Side-chain changes in an antibody Fv directed at a cyclophilin-like domain

The target was a cyclophilin-like domain-containing protein, possibly represented here by a single domain.

Target sequence: MTTREIKNGTKINMHFGSTVIPGILNDSEPARELISRLPFTIHASRYEFDVCGVMEKPLSFTDEDLIPGWKNGDIDFTTRGDYFTILFDNEENCYGEFVNLGVIDCEPSTMDSLNGSFDILIELA

Starting Fv: VH: EVQLQESGPSLVKPSQTLSLTCSVTGDVDKLHKWSWIRKFPGNKLEYMGYINNRDYTLYHPSLKSRISITRDTSKNQYYLQLNSVTTEDTATYYCASDYLDVWGAGTTVTVSS VL: DIVLTQSPATLSVTPGDSVSLSCRASQSVINSLHWYQQKSHESPRLLIKYATESLSGIPSRFSGSGSGTDFTLSINSVETEDFGMYFCQQDRIRAPTFGGGTKLEIK

Here is the predicted structure of the unmutated complex.
Amino acid sequence: MTTREIKNGTKINMHFGSTVIPGILNDSEPARELISRLPFTIHASRYEFDVCGVMEKPLSFTDEDLIPGWKNGDIDFTTRGDYFTILFDNEENCYGEFVNLGVIDCEPSTMDSLNGSFDILIELA
Amino acid sequence: EVQLQESGPSLVKPSQTLSLTCSVTGDVDKLHKWSWIRKFPGNKLEYMGYINNRDYTLYHPSLKSRISITRDTSKNQYYLQLNSVTTEDTATYYCASDYLDVWGAGTTVTVSS
Amino acid sequence: DIVLTQSPATLSVTPGDSVSLSCRASQSVINSLHWYQQKSHESPRLLIKYATESLSGIPSRFSGSGSGTDFTLSINSVETEDFGMYFCQQDRIRAPTFGGGTKLEIK
């Protein structure tokens, strides 16, 4: 199983309580905007195939930043509802377009142990 | 301001291909994707699929083997093809922009021999 | 697929009544739940997006509430032009699905 490949990415750590999920952010303008906000905390909940929370301050993007669907492991921003989301399942039946910010730097199945709601601290690694 | 209009045959024979056109006018440069939705007798709505401004398509799994959505950007037209139709494909067909913000008026298609 | 269950199926009221229409999702859609009105021989008209956001030009008597799995469309003081069908629709990262509708009709 392979995640999206990122060249020259920015390493981050996402703290789900005591569990740390490593990630790599890409160099897109939306990702650089997110990087400029680090460290920050977002409230998110586990759902069937993602961990998702509403961003109070949405990211800026252009049409060039939108991609259809996702690969499992993606760290995305959704323009529909201003969600920050980590998508780890169901890449074969994607709906919609997303702003990809990066990927988790572990197997997507690592997310299977995360349940409930979290205040996720996100910071540079 | 955007307007969408569906056109095509009102009657199609079983086993044939249903072909519909969505014509889009107005401020079209702001649109990113175009969807097809159908409404069956009895008011049940079914999302069929979309095409976006980069020619990516997504289709409902139950239709994937027989549906095709294409476009002609020079005409601002978006096309639905549904192969091997049966009487169960009788419905009113709508096109809609982006995330179903604006819908066309719909065109009713009857599949009958 | 996420199943949206609307209740009641039919709601008979006198103009001037205030009503609430329910939509329940089989899984959380957070706030990605939208409400449409469709009158006979018309296309669907978007009333409320993202559970609570009214569109420009929609009368203020329409309002939406709820999040997660339980959503309500409220119509304060129903007017004669409000009679017709109301659908909820979700689109949180799954293909859109629609509720079965609530018919609002004159008593």

The site comprised strand residues such as target D50, C52 and Y83, helical D63, and loops bearing Y47, P68, R80 and Y95 to E97. Binder residues are marked VH or VL and numbered sequentially along each chain. All structures and binding outcomes were computed, not measured. Each mutant was built from and compared with the current lead, initially the starting Fv, and its changes were dropped unless it became the lead.

Mutant 1 combined Y to K at VH position 56 with I to A at VL position 30. The tyrosine had rested on target P68, and the isoleucine on target Y47, C52 and Y83. The mutant was predicted to bind far worse. No reliable pose emerged, but both changes plausibly removed useful hydrophobic surface.

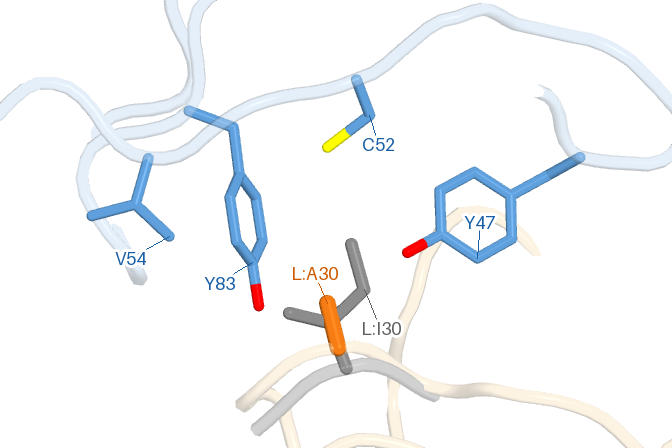
The I to A change at VL position 30 near target Y47, C52 and Y83, with the old side chain gray, the new one orange and target residues blue. The close-ups each come from a single predicted structure, whose polar contacts are dashed; the text goes by what most predictions agree on, which may be fewer bonds.

Mutant 2 carried Y to N at VH position 56, the contact with target P68, and R to A at VL position 92. The arginine had formed a salt bridge with target D50 and lain against Y47 and Y83. Together the changes were predicted to weaken binding greatly. The complex could not be modelled confidently, though alanine could supply neither the charge nor the reach of arginine.

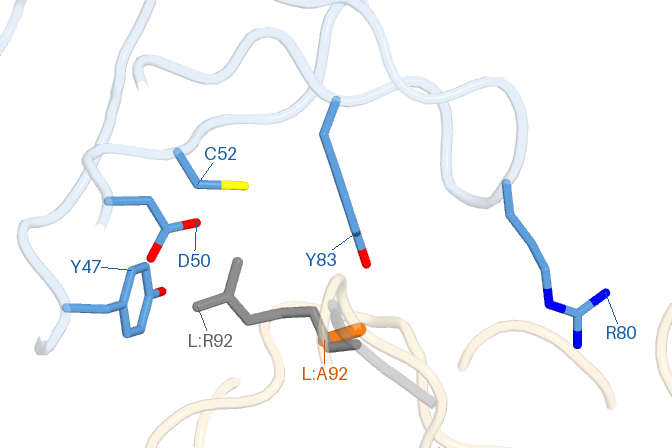
The R to A change at VL position 92 near target Y47, D50 and Y83.

Mutant 3 changed R to E at VH position 54 and L to M at VH position 58. The arginine had paired with target E64 and hydrogen-bonded to the L66 backbone, while the leucine touched target C94 and Y95. This mutant was predicted to bind better and became the current lead. VH M58 kept the leucine's partners and VH E54 made no stable contact, so the contacts did not explain the gain.

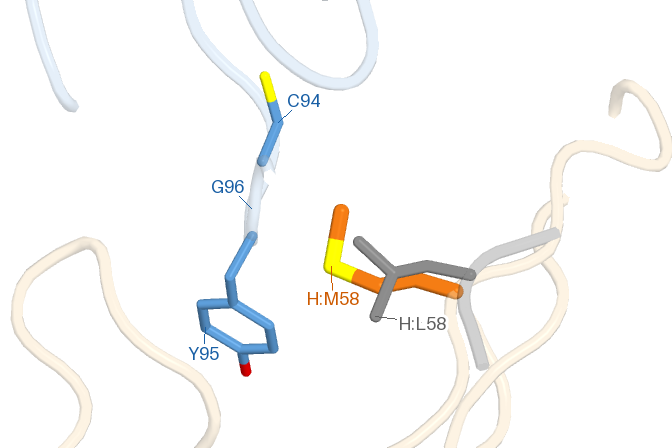
The L to M change at VH position 58 beside target C94, Y95 and G96.

Mutant 4 joined H to K at VH position 32, which lacked a stable contact in this lead, with R to Y at VL position 92, the partner of target D50. Much weaker binding was predicted. VH K32 formed a salt bridge with target D63, and VL Y92 met target Y47, C52 and Y83 but offered D50 only a hydrogen bond. VL Y50 also lost its bond to the target R80 backbone. The new ion pair may not have compensated for the old one.

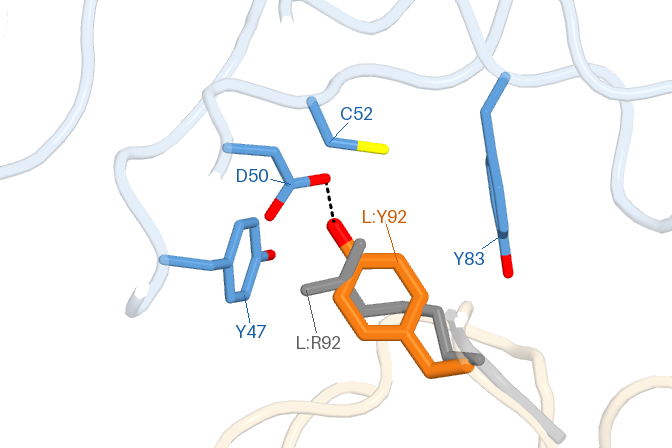
The R to Y change at VL position 92 among target Y47, D50, C52 and Y83.

Mutant 5 introduced R to H at VL position 94 and A to P at VL position 95. The arginine had paired with target E48 and contacted F49, and the alanine had grazed target Y95. The pair was predicted to weaken binding sharply. VL H94 reached target Y95, but VH Y47 and VH Y50 lost that ring and VH M58 lost target C94. Proline, which restricts the backbone, may have distorted the loop.

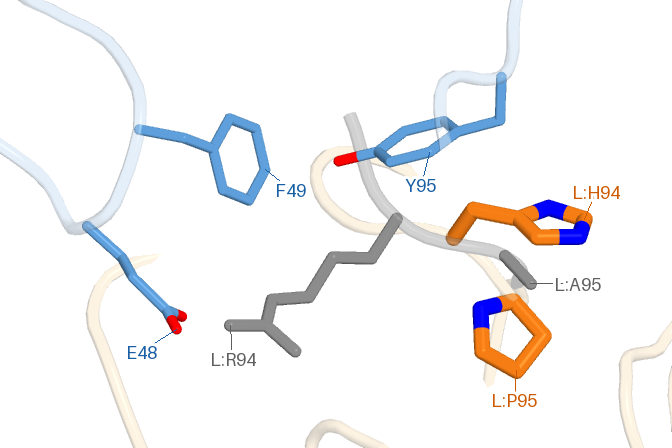
The R to H and A to P changes at VL positions 94 and 95 near target E48, F49 and Y95.

Mutant 6 had Y to W at VH position 99, which lay against target R80, and I to M at VL position 93, which touched target F98. Predicted binding was essentially unchanged. VH W99 retained target R80, and VL M93 contacted target F49, T78, T85 and F98. VH K33 gained a hydrogen bond to target Y95 while VH N52 lost one to target E97, so gains and losses may have cancelled.

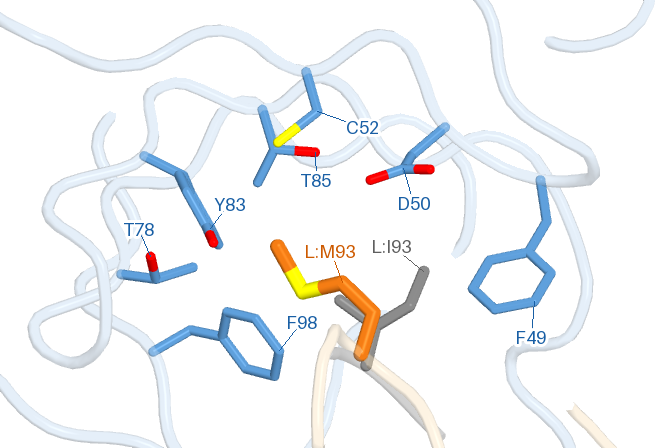
The I to M change at VL position 93 among target F49, T78, T85 and F98.

Mutant 7 paired K to R at VH position 33 with P to I at VL position 96. The lysine had sat near the like-charged target R80, and the proline against target Y95. It was predicted to bind much worse and gave no dependable pose. Arginine would have preserved any repulsion, and isoleucine may have disturbed the fit around target Y95.

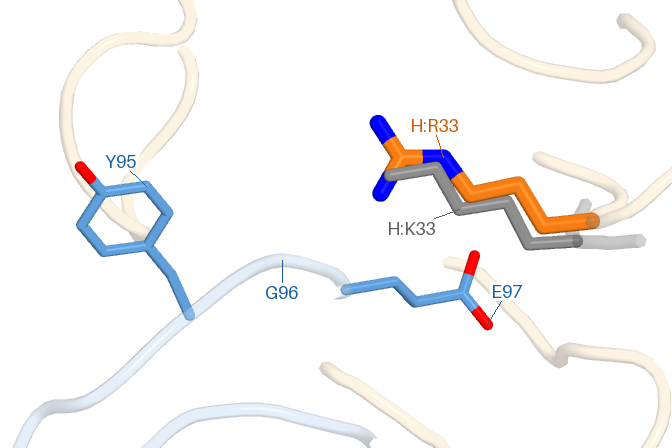
The K to R change at VH position 33 near target Y95, G96 and E97.

Mutant 8 made the changes H to T at VH position 32 and D to T at VL position 91. The histidine had no persistent partner, whereas the aspartate formed a salt bridge with target R80. The prediction was for far weaker binding, with no trustworthy pose. Loss of the charge facing target R80 was a plausible cause, although it was not isolated.

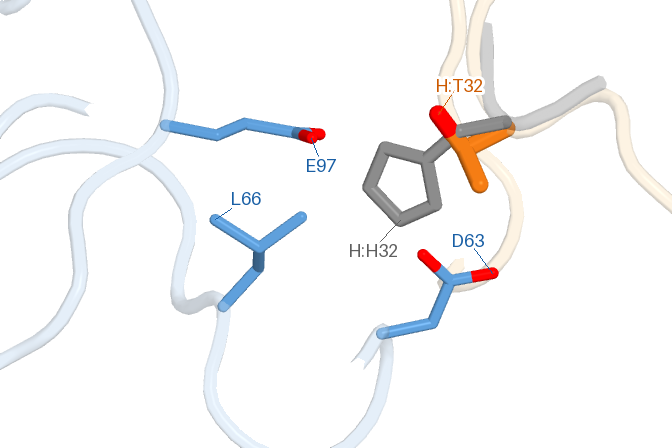
The H to T change at VH position 32, overlaid on the earlier design's pose near target D63, L66 and E97.

Mutant 9 combined Y to W at VH position 50, a contact of target Y95, with S to P at VL position 32, which had hydrogen-bonded to target Y83 through both backbone and side chain. These changes were predicted to weaken binding substantially. VH W50 spanned target Y95 and E97, and VL P32 touched target Y83 without bonding to it. VL I30 lost target C52 and VL N31 lost its packing on target Y83, suggesting that proline had unsettled this loop.

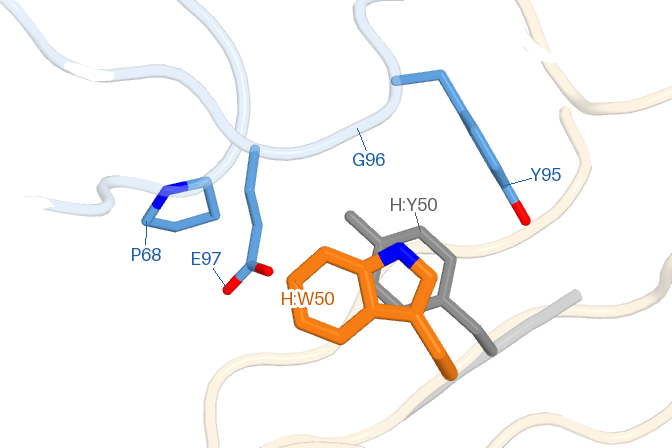
The Y to W change at VH position 50 near target P68, Y95 and E97.

Mutant 10 carried Y to F at VH position 56, over target P68, and A to P at VL position 95, at the edge of target Y95. It was predicted to bind far worse, and its pose was uncertain. Since phenylalanine kept the ring, suspicion fell on the proline shared with mutant 5, though the missing hydroxyl could also have mattered.

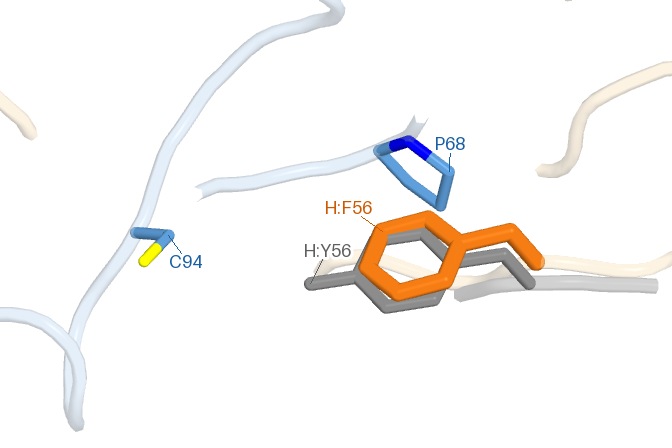
The Y to F change at VH position 56, overlaid on the earlier design's pose near target P68 and C94.

Mutant 11 changed K to M at VH position 33, near target R80, and N to L at VH position 52, which had hydrogen-bonded to target E97. The pair was predicted to strengthen binding, making this the current lead. VH M33 brushed target Y95 and G96, VH L52 settled against target P68 and E97, and VH Y50 regained a hydrogen bond to the target G96 backbone. Relief of charge repulsion and added nonpolar contact may both have contributed.

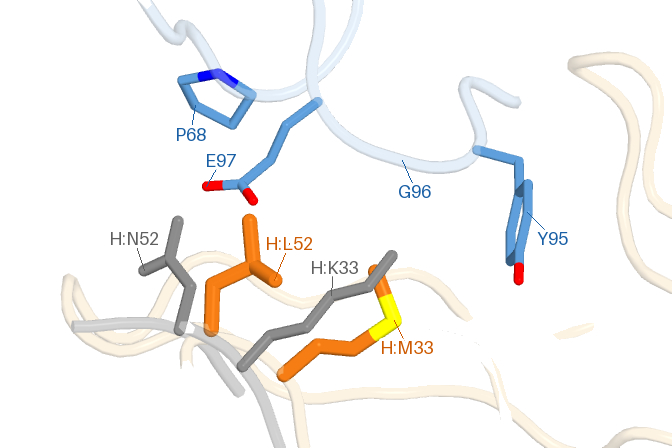
The K to M and N to L changes at VH positions 33 and 52 near target P68, Y95, G96 and E97.

Mutant 12 introduced D to E at VH position 29, which had no stable contact, and R to F at VL position 94, the partner of target E48 and F49. It was predicted to bind about as well as the current lead. VH E29 remained unengaged, while VL F94 lay along target N93, C94 and Y95. This packing may have offset the lost salt bridge and the loss of VL R92 contacts with target Y47 and Y83.

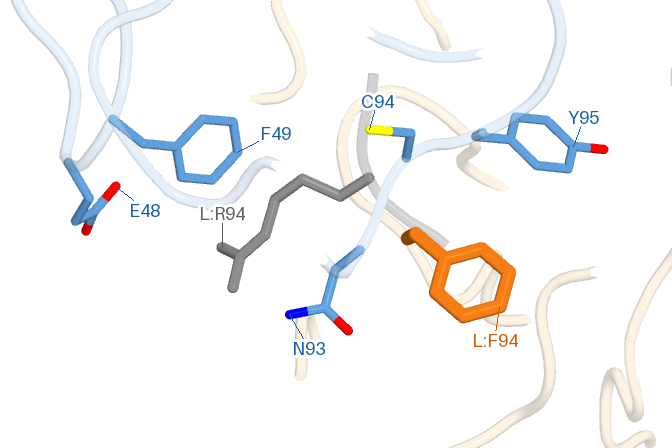
The R to F change at VL position 94 near target E48, F49 and N93 to Y95.

Mutant 13 had S to I at VL position 28, beside target Y47, and S to Y at VL position 32, the hydrogen-bonding partner of target Y83. Little difference in binding was predicted. VL I28 stayed on target Y47, and VL Y32 lay against target R80 and Y83. Aromatic packing apparently could substitute for the serine's hydrogen bonds.

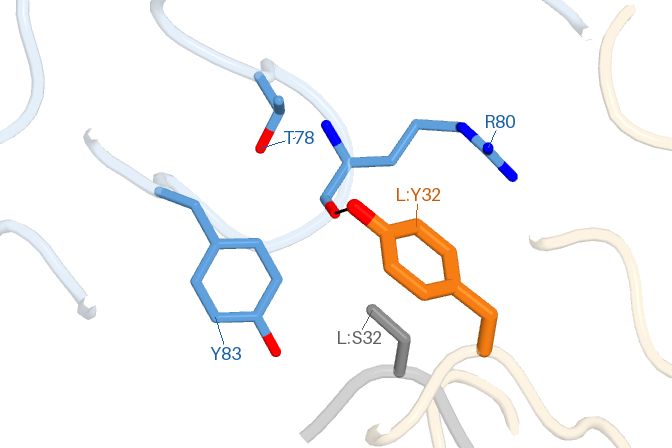
The S to Y change at VL position 32 near target T78, R80 and Y83.

Mutant 14 joined N to Q at VL position 31, which had touched and hydrogen-bonded to target Y83, with R to Y at VL position 94, again the partner of target E48 and F49. Predicted to bind better, it became the current lead. The longer VL Q31 kept target Y83, reached V54 and hydrogen-bonded to the G81 backbone. VL Y94 covered target N93 to Y95. Phenylalanine had made the same contacts in mutant 12 without a gain, which pointed to the glutamine, although the tyrosine hydroxyl could not be excluded.

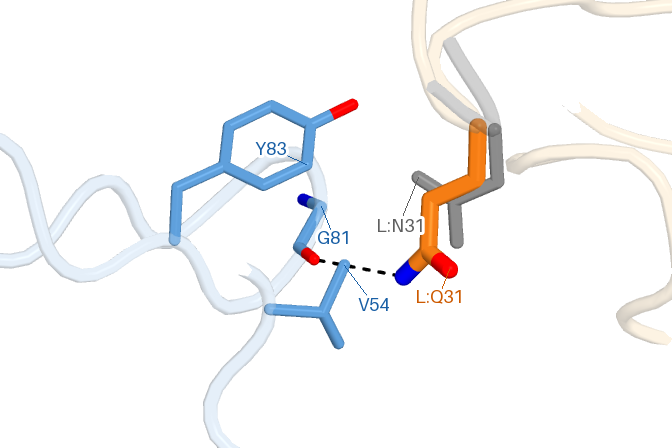
The N to Q change at VL position 31 beside target V54, G81 and Y83.

Mutant 15 paired E to Y at VH position 54, near the like-charged target E97, with Y to V at VL position 94, which covered target N93 to Y95. The changes were predicted to weaken binding. VH Y54 found no stable partner, VL V94 touched only target F49, and VH H32 lost its hydrogen bond to target D63. Lost coverage of the target N93 to Y95 loop may have outweighed any relief of repulsion.

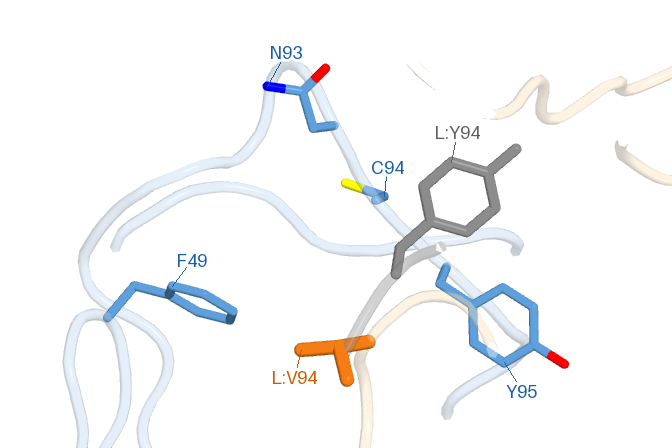
The Y to V change at VL position 94 near target F49 and N93 to Y95.

Mutant 16 changed Q to W at VL position 31, a contact of target V54, G81 and Y83, and Y to P at VL position 94, on target N93 to Y95. Predicted binding stayed about the same. VL W31 preserved the glutamine's contacts, including both hydrogen bonds, and VL P94 met target F49, W70, N93 and Y95. Keeping these partners appeared to matter more than side-chain identity.

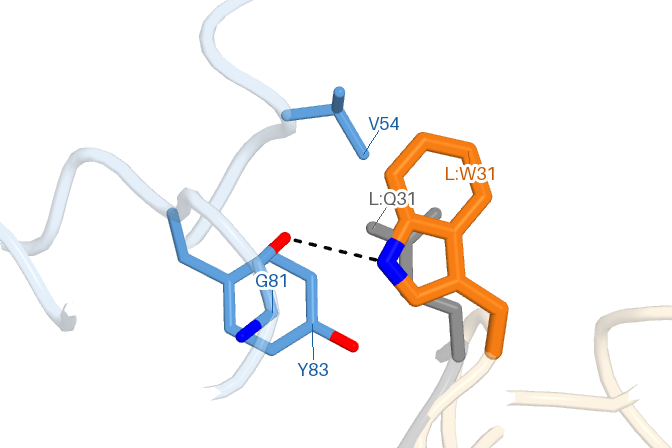
The Q to W change at VL position 31 beside target V54, G81 and Y83.

The best design was mutant 14, which carried VH M33, L52, E54 and M58 with VL Q31 and Y94. It had a confidently modelled interface and was predicted to bind far better than the starting Fv.

Final Fv: VH: EVQLQESGPSLVKPSQTLSLTCSVTGDVDKLHMWSWIRKFPGNKLEYMGYILNEDYTMYHPSLKSRISITRDTSKNQYYLQLNSVTTEDTATYYCASDYLDVWGAGTTVTVSS VL: DIVLTQSPATLSVTPGDSVSLSCRASQSVIQSLHWYQQKSHESPRLLIKYATESLSGIPSRFSGSGSGTDFTLSINSVETEDFGMYFCQQDRIYAPTFGGGTKLEIK

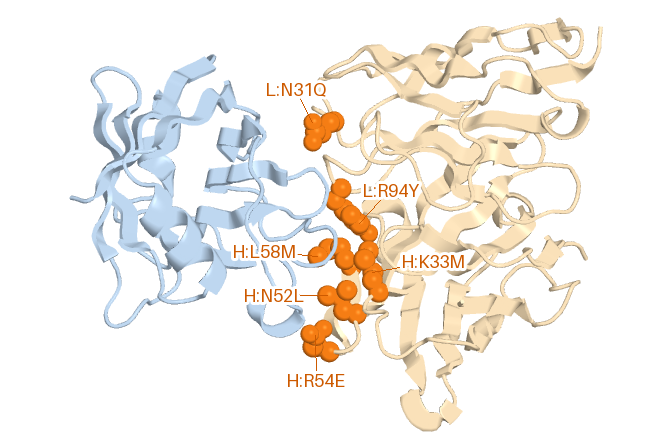
The final complex, with the target pale blue, the binder pale orange and side chains differing from the start as orange spheres.

Because changes came in pairs, individual preferences remained inferences. Around target P68 and C94 to E97, the predictions favored aromatic and nonpolar side chains: tyrosines at VH positions 47, 50, 56 and 99, VH M33, L52 and M58, and VL P96. At VL position 94, they favored a residue reaching target N93 and Y95, such as tyrosine or proline. Around target Y83, they favored hydrophobic VL I30, glutamine or tryptophan at VL position 31 to reach target V54 and G81, and serine or tyrosine at VL position 32.

Among charged residues, the predictions favored keeping VL R92 opposite target D50 and keeping VL D91, whereas the salt bridges to target E48 and E64 appeared dispensable. They argued against positive charge at VH position 33, proline at VL positions 32 and 95, and replacing VH H32 or VH Y56.